Researcher: The target is a bacterial DUF6881 domain-containing protein: MEYEYLKVEWKHDIEDEPVLLYSELDSHRMELRKVEVYKNGRSDVAEKQRTTGKTKLSIEPLPSLEDIAADSQFIPAEITQREFEAAWNKNGEHE

The starting binder is a nanobody: QVQLVESGGGLVQAGGSLRLSCTASGYTFSKLVMAWYRQAPGKERELVAAITNNGDTYYADSVKGRFTISRDNTKNTVSLQMDSLKPEDTAVYYCNARRLAEFLTGRPGFWGQGTQVTVSS

The predicted pose of the binder on its target:
Amino acid sequence: MEYEYLKVEWKHDIEDEPVLLYSELDSHRMELRKVEVYKNGRSDVAEKQRTTGKTKLSIEPLPSLEDIAADSQFIPAEITQREFEAAWNKNGEHE
Amino acid sequence: QVQLVESGGGLVQAGGSLRLSCTASGYTFSKLVMAWYRQAPGKERELVAAITNNGDTYYADSVKGRFTISRDNTKNTVSLQMDSLKPEDTAVYYCNARRLAEFLTGRPGFWGQGTQVTVSS
Repeated sequence: MEYEYLKVEWKHDIEDEPVLLYSELDSHRMELRKVEVYKNGRSDVAEKQRTTGKTKLSIEPLPSLEDIAADSQFIPAEITQREFEAAWNKNGEHE
Repeated sequence: QVQLVESGGGLVQAGGSLRLSCTASGYTFSKLVMAWYRQAPGKERELVAAITNNGDTYYADSVKGRFTISRDNTKNTVSLQMDSLKPEDTAVYYCNARRLAEFLTGRPGFWGQGTQVTVSS
């Protein structure tokens, strides 16, 4: 089974909101893992059995890149599994 | 804030049809992800159908082939056509709207007041 990997940059000035969101998606675009990265460099994660902070998996299929990019606050990009794992493992290294 | 007003609920015989409607205001409607949820007594609120800002649709397995979600961006409405209704479809139906920020962070977004649908045998 091949997963898709997504990165979304979120442009805002809110101190307590993530600035980068990474998602691992199954073939139905359901979120399997998520990383939220904040301005200070800290991260929170979510998966079925483990979450940190206030990060939550979507319970709906994620919108397409085109849907997300329709709002200029967001800059989506398809990424590789390697890039996702780097973001995921950075959180694990700090635990 | 996003405000949602629902209509179209009521009592219907099994096998019948209803059409729910929800009008949104307070945000650019074409940028909202819209959904219908339902909650039966003693159960958790569950997703029924969703429609993205670009019109892509998702349906819970229990309603596929019987329910149709649609949106009209000129009237700022989302609708749920419910056909072949069963007693197990009895619930309060809630309109939901999310801006992309709420969707991407997994947050609940904005809810309507709910409209009761009762399907009698």

Modeller: All structures and binding effects discussed here are computed predictions, not laboratory measurements.

Researcher: Take Thr52→Lys/Tyr58→Met/Leu100→His/Ala101→Phe in the binder. Thr52 hydrogen-bonds to target Asp67, Tyr58 touches target Pro61, and Leu100 and Ala101 cover target Ile68, Phe74 and Trp10. Is predicted binding up, down or flat?

Modeller: Down. No reliable pose emerges, so contacts cannot explain the loss. The starting design remains the parent sequence.

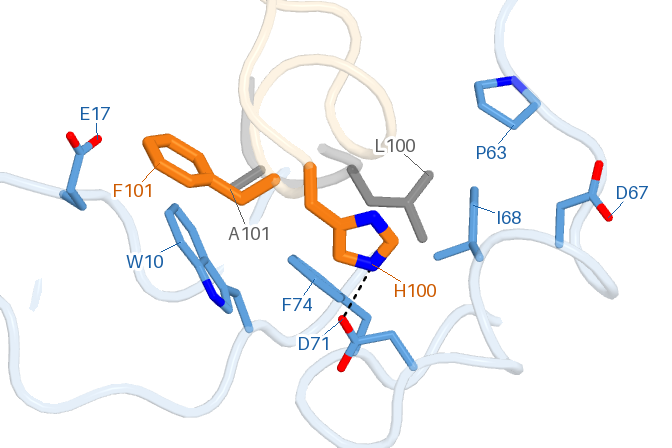
Leu100→His/Ala101→Phe near target Trp10, Ile68 and Phe74, with old side chains gray, new ones orange and target residues blue. Throughout, dashed lines are the polar contacts of just the one model drawn; the text counts only contacts that most of the models share.

Researcher: In Asn54→Lys/Ala101→Tyr/Thr105→Lys/Arg107→Tyr, the original residues respectively hydrogen-bond to target Asp67, touch Trp10, graze the surface around Pro18 and form a salt bridge with Glu17. True or false: predicted binding falls below that of the parent sequence.

Modeller: True, by a wide margin. Two polar contacts are at stake, but the pose is too uncertain to establish a cause.

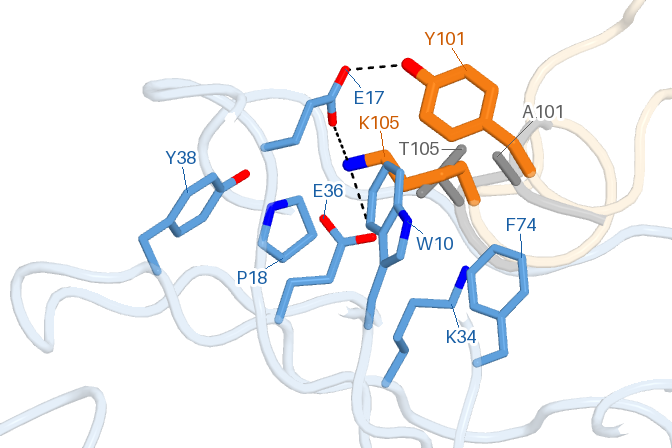
Thr105→Lys/Ala101→Tyr near target Trp10, Pro18 and Glu36.

Researcher: Asn53→His/Arg107→His changes a hydrogen-bond partner of the target's Asp67 backbone and the salt-bridge partner of its Glu17. Is that a predicted improvement or a regression?

Modeller: A regression. His53 rests against Asp67, His107 hydrogen-bonds to Glu17, and binder Thr52 loses its bond to Asp67. Histidine is mostly neutral, so it may substitute poorly for arginine beside an acid.

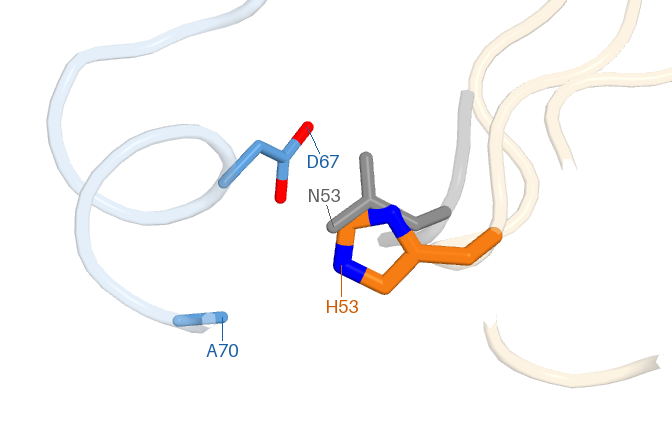
Asn53→His beside target Asp67 and Ala70.

Researcher: Consider Lys31→Trp/Asn54→Arg/Leu104→Asn/Thr105→Gln. Lys31 has no steady contact, Thr105 only faint ones, and Asn54 bonds to target Asp67. Leu104 lies against target Ile68 and Phe74, its backbone hydrogen-bonded to target Lys34. Does this design hold on more tightly?

Modeller: Seemingly not; its predicted grip loosens greatly, with no dependable pose. Polar asparagine may be unwelcome on that hydrophobic patch, though no mutation is isolated.

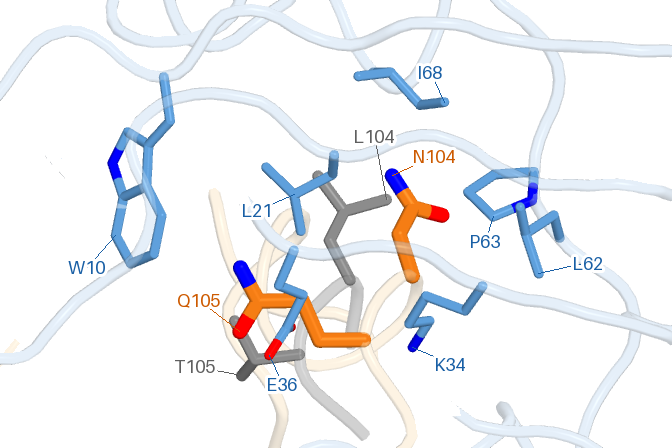
Leu104→Asn/Thr105→Gln near target Trp10, Lys34 and Ile68.

Researcher: Thr52→Tyr/Arg98→Asn replaces the threonine bonded to target Asp67 and the arginine salt-bridged to target Glu60. Up, down or flat?

Modeller: Up, in the prediction, and this becomes the parent sequence. Tyr52 lies against target Pro61 and Pro63 and hydrogen-bonds to the Pro61 backbone, while Asn98 only brushes Glu60. Aromatic rings pair well with proline, which may outweigh the lost salt bridge, although the mutations are not separated.

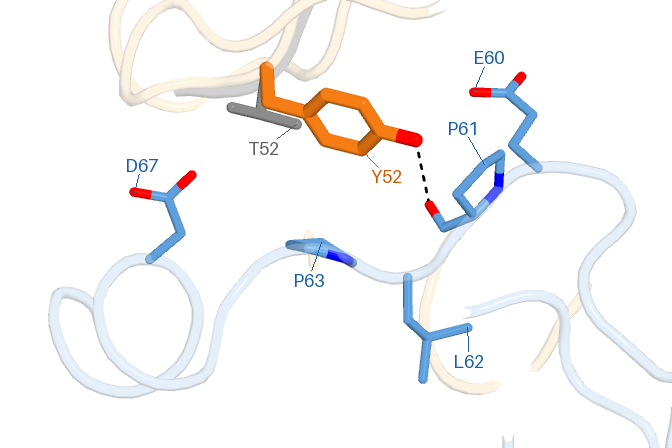
Thr52→Tyr beside target Pro61, Pro63 and Asp67.

Researcher: Next is Tyr52→Leu/Asn53→His/Tyr58→Leu/Leu100→Met. Both tyrosines touch target Pro61, Asn53 now grazes target Asp67, and Leu100 covers target Ile68 and Phe74. True or false: this is predicted to bind at least as well as the parent sequence.

Modeller: False; predicted binding is far weaker. Met100 adds target Pro63, but Leu52 scarcely reaches the target and Leu58 has no steady partner. The leucines probably cannot replace the rings along the prolines.

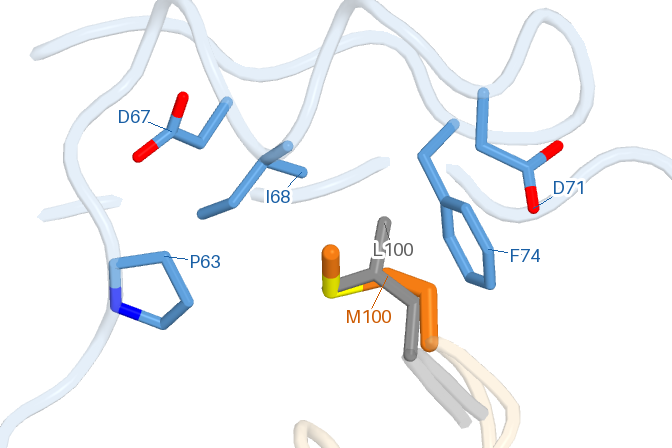
Leu100→Met near target Pro63, Ile68 and Phe74.

Researcher: With Val33→Tyr/Tyr52→Met/Tyr58→Arg/Ala101→Leu, those same tyrosines change, along with a valine grazing target Glu60 and the alanine on target Trp10. Improvement or regression?

Modeller: A predicted regression. Leu101 reaches target Trp10 and Phe74, but the other three new residues make no lasting contact. Losing the proline contacts plausibly costs more than the leucine adds.

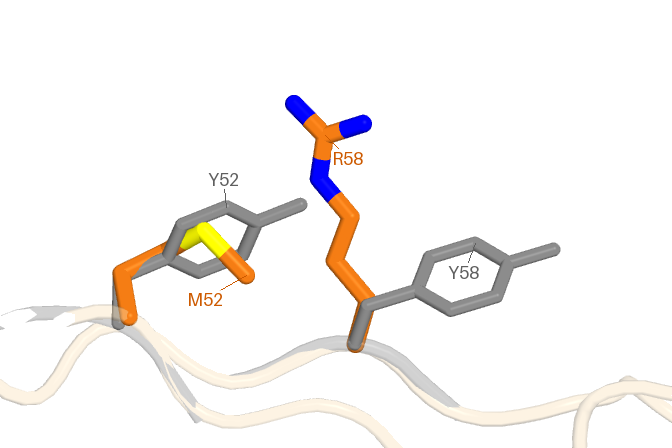
Tyr52→Met/Tyr58→Arg, with the old binder overlaid on the new pose and no target residue near enough to draw.

Researcher: Phe103→Leu changes a CDR3 residue lying along target Glu60, Pro61, Leu62 and Pro63. Does this design hold on more tightly?

Modeller: Seemingly yes, with a large predicted gain, and it becomes the parent sequence. Leu103 keeps only Glu60 and Pro63, but binder Asn98 gains a hydrogen bond to Glu60, Leu100 reaches target Asp71, and Leu104 reaches target Val8. The smaller hydrophobic side chain may let the surrounding loop settle closer.

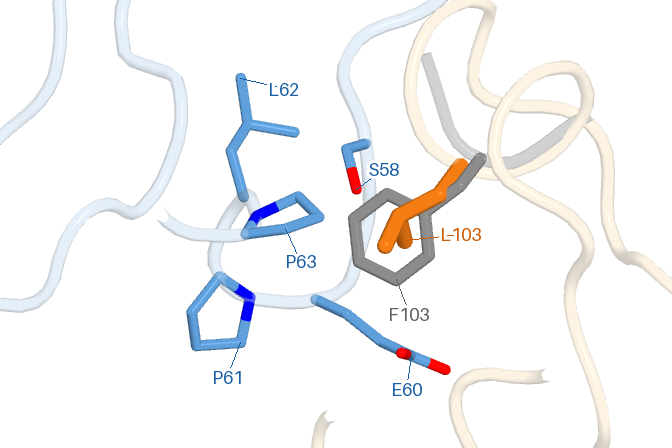
Phe103→Leu beside target Glu60, Pro61, Leu62 and Pro63.

Researcher: Now Asn54→Arg/Asp56→Arg/Asn98→Lys/Ala101→Tyr. Asn54 bonds through its backbone to target Asp67, Asp56 has no steady contact, Asn98 bonds to target Glu60, and Ala101 touches target Trp10. Up, down or flat?

Modeller: Predicted binding is up, making this the parent sequence. Arg54 spans target Glu66, Asp67 and Ala70, Lys98 forms a salt bridge with Glu60, and Tyr101 covers target Trp10 and Phe74. Arg56 touches target Ser64, though near the like-charged target Arg29. Added positive charge probably suits this largely acidic surface, but no single mutation can take the credit.

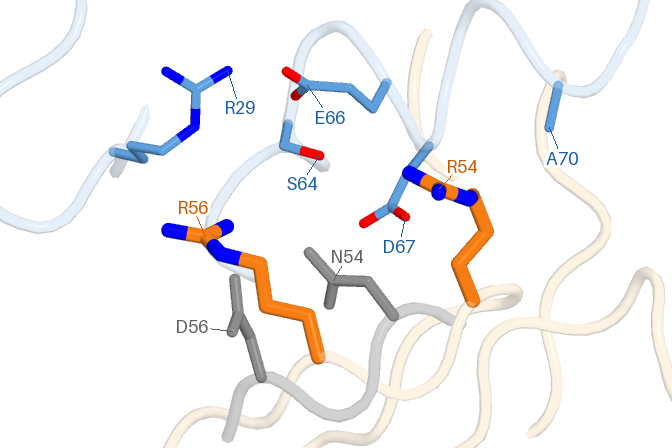
Asn54→Arg/Asp56→Arg near target Arg29, Ser64, Glu66 and Asp67.

Researcher: In Gly106→Trp/Arg107→Lys, the glycine skims target Lys34 and Lys56 through Ser58, and the arginine pairs with target Glu17. True or false: the design is expected to bind less well than the parent sequence.

Modeller: True. Trp106 spreads over target Lys56 through Glu60 and Lys107 keeps the salt bridge, but binder Tyr37 and Lys98 lose packing against Glu60. The bulky ring may gain its contacts by displacing more useful ones.

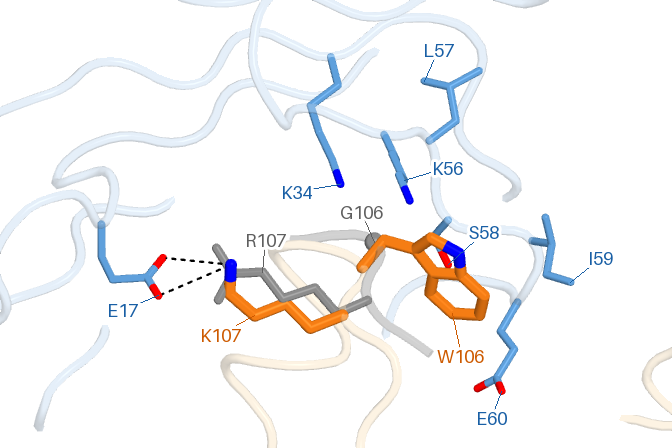
Gly106→Trp/Arg107→Lys near target Glu17 and Lys56 through Glu60.

Researcher: Arg54→Phe/Arg56→Gly/Tyr58→Phe/Gly106→Val changes that glycine, the arginines on the target's Asp67 helix and Ser64, and the tyrosine on its Pro61. Improvement or regression?

Modeller: A large predicted regression. Phe58 retains Pro61 and Val106 touches target Lys56 and Ser58. However, Phe54 keeps only target Ala70, Gly56 hardly touches anything, and binder Asn53 lets go of Asp67. Removing both arginines likely weakens the hold on this acidic helix.

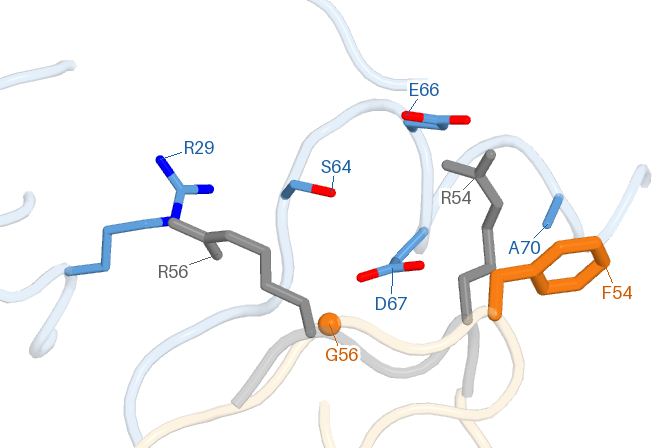
Arg54→Phe/Arg56→Gly near target Ser64, Glu66, Asp67 and Ala70.

Researcher: Take Tyr58→Gly/Asn96→Asp/Thr105→Phe/Gly106→Ala. Tyr58 rests on target Pro61, while the others only brush the target, around Glu60, Pro18 and Lys56 respectively. Is the grip tighter?

Modeller: Seemingly not; the modelled grip is much looser. Phe105 meets target Trp10, Pro18, Leu21 and Glu36, and Ala106 meets Lys56. Yet Gly58 abandons Pro61, and Asp96 brings negative charge near Glu60. Lost packing and repulsion may outweigh the additions.

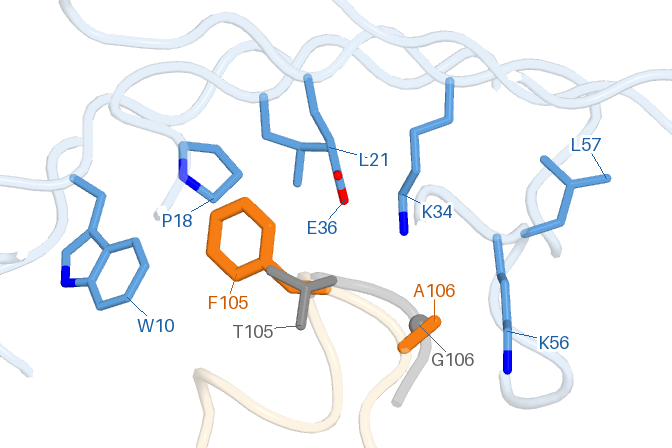
Thr105→Phe/Gly106→Ala near target Trp10, Pro18, Leu21 and Lys56.

Researcher: Tyr101→Ser replaces the ring lying on target Trp10 and Phe74. Up, down or flat?

Modeller: Flat, by prediction, so the parent sequence keeps tyrosine. Ser101 still touches Trp10, suggesting that the ring and its Phe74 contact contribute little here.

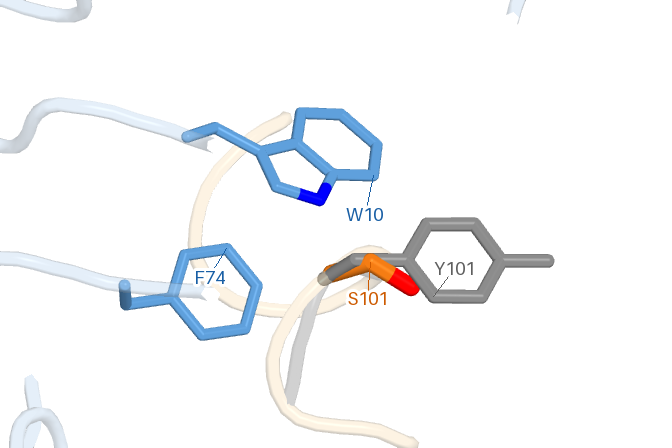
Tyr101→Ser beside target Trp10 and Phe74.

Researcher: In Tyr52→Leu/Arg54→Asn, the tyrosine bonds to the target's Pro61 backbone and touches Pro63, while the arginine spans target Glu66, Asp67 and Ala70. True or false: predicted binding at least matches the parent sequence.

Modeller: False; it falls sharply. Leu52 keeps Pro63 but has no hydroxyl for the backbone bond. Asn54 hydrogen-bonds to Asp67 but covers less of the helix, and binder Asn53 loses Asp67. Either mutation, or both, could be responsible.

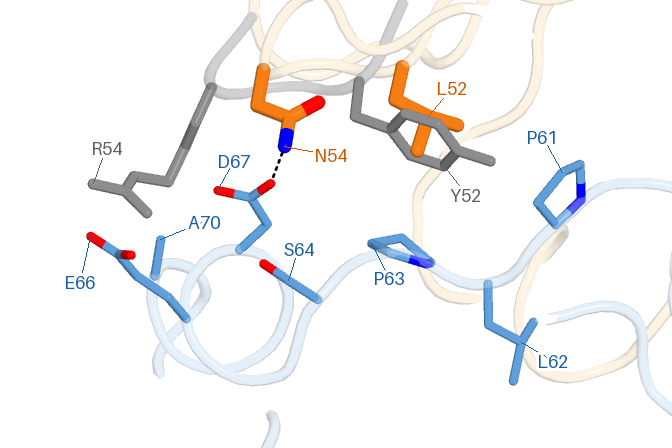
Tyr52→Leu/Arg54→Asn near target Pro61, Pro63 and Asp67.

Researcher: Consider Asn53→Tyr/Arg54→Tyr/Leu104→Ile/Gly106→Gln. The first two residues hold the target's Asp67 helix, Leu104 contacts its Lys34, Ile68 and Phe74, and Gly106 skims its Lys56 loop. Improvement or regression?

Modeller: A large predicted regression, without a trustworthy pose to explain it. Even isoleucine, which branches nearer the backbone than leucine, might fit differently, but the other mutations are equally open to suspicion.

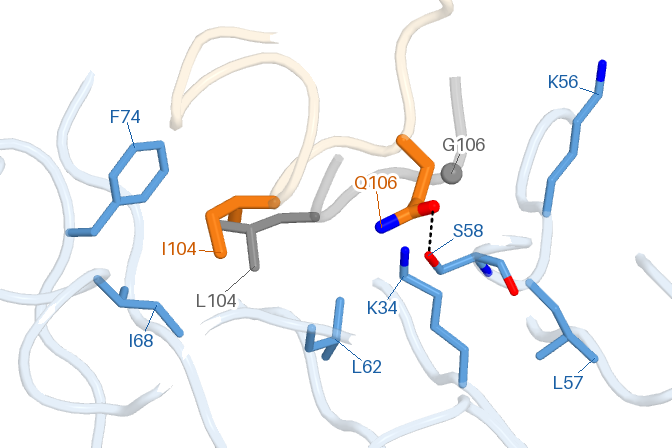
Leu104→Ile/Gly106→Gln near target Lys34, Lys56, Ile68 and Phe74.

Researcher: In Arg56→Phe/Tyr58→Trp/Leu103→Asp/Arg107→Lys, the old residues respectively contact target Ser64, Pro61, Leu62 with Pro63, and Glu17. Does this design hold on more tightly?

Modeller: Seemingly not; its computed grip weakens greatly. Trp58 and Lys107 keep those partners, while Phe56 loses Ser64. Asp103 still touches Pro63 but sits near target Glu60, so it probably brings repulsion to a site that prefers a hydrophobic side chain.

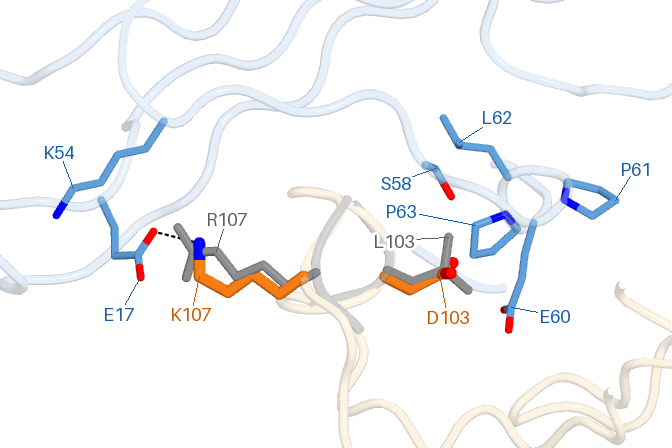
Leu103→Asp/Arg107→Lys near target Glu17, Glu60 and Pro63.

Researcher: Asn53→Tyr/Leu104→Trp changes the asparagine bonded to the target's Asp67 backbone and the leucine on its Ile68 and Phe74. Up, down or flat?

Modeller: Far down in the prediction, and the binder cannot be placed with confidence. Tryptophan may be too large for the leucine's site, though Tyr53 could also be responsible.

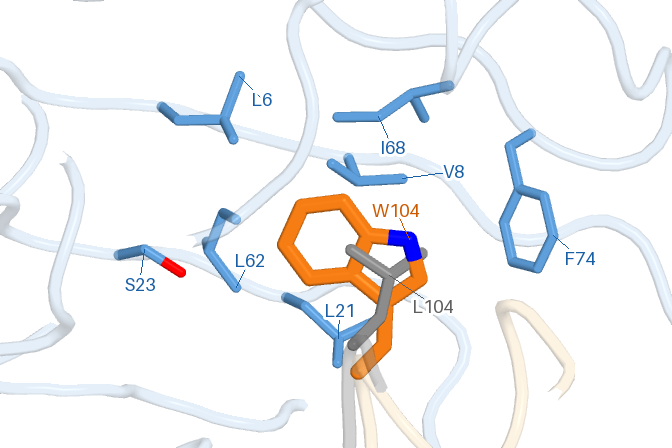
Leu104→Trp near target Val8, Leu21, Ile68 and Phe74.

Researcher: Which design is best overall?

Modeller: The one carrying Thr52→Tyr/Asn54→Arg/Asp56→Arg/Arg98→Lys/Ala101→Tyr/Phe103→Leu relative to the start. It is predicted to bind far better, with a confidently modelled interface. Its sequence is: QVQLVESGGGLVQAGGSLRLSCTASGYTFSKLVMAWYRQAPGKERELVAAIYNRGRTYYADSVKGRFTISRDNTKNTVSLQMDSLKPEDTAVYYCNAKRLYELLTGRPGFWGQGTQVTVSS

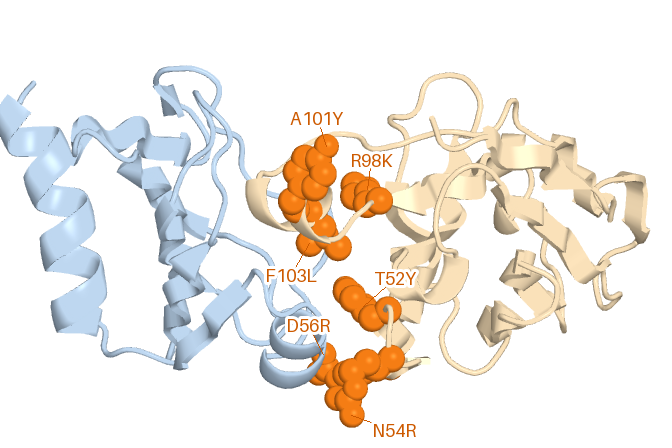
The final complex, with the target pale blue, the binder pale orange and side chains that differ from the start as orange spheres.

Researcher: What does this target want from a binder?

Modeller: The predictions favor moderately sized hydrophobic residues in CDR3: Leu100 and Leu104 on target Ile68 and Phe74, and Leu103 on target Leu62 and Pro63. Leucine over phenylalanine at 103 is the only gain traced to a single mutation. In CDR2, they favor tyrosines at 52 and 58 along the target's prolines, with Tyr52 bonding to the Pro61 backbone.

Around that core, they favor polar or positive partners for the target's acids: Asn53 and Arg54 at Asp67, Tyr37 and Lys98 at Glu60, and Arg107 at Glu17. Binder position 101 accepts serine about as well as tyrosine.

Designs that replace Leu104, drop the CDR2 tyrosines, put acids near target Glu60, or enlarge binder Thr105 or Gly106 all fare worse in the predictions, although those mutations always come with others. Extra contacts alone are a poor guide, since a larger side chain can gain them while other residues lose theirs.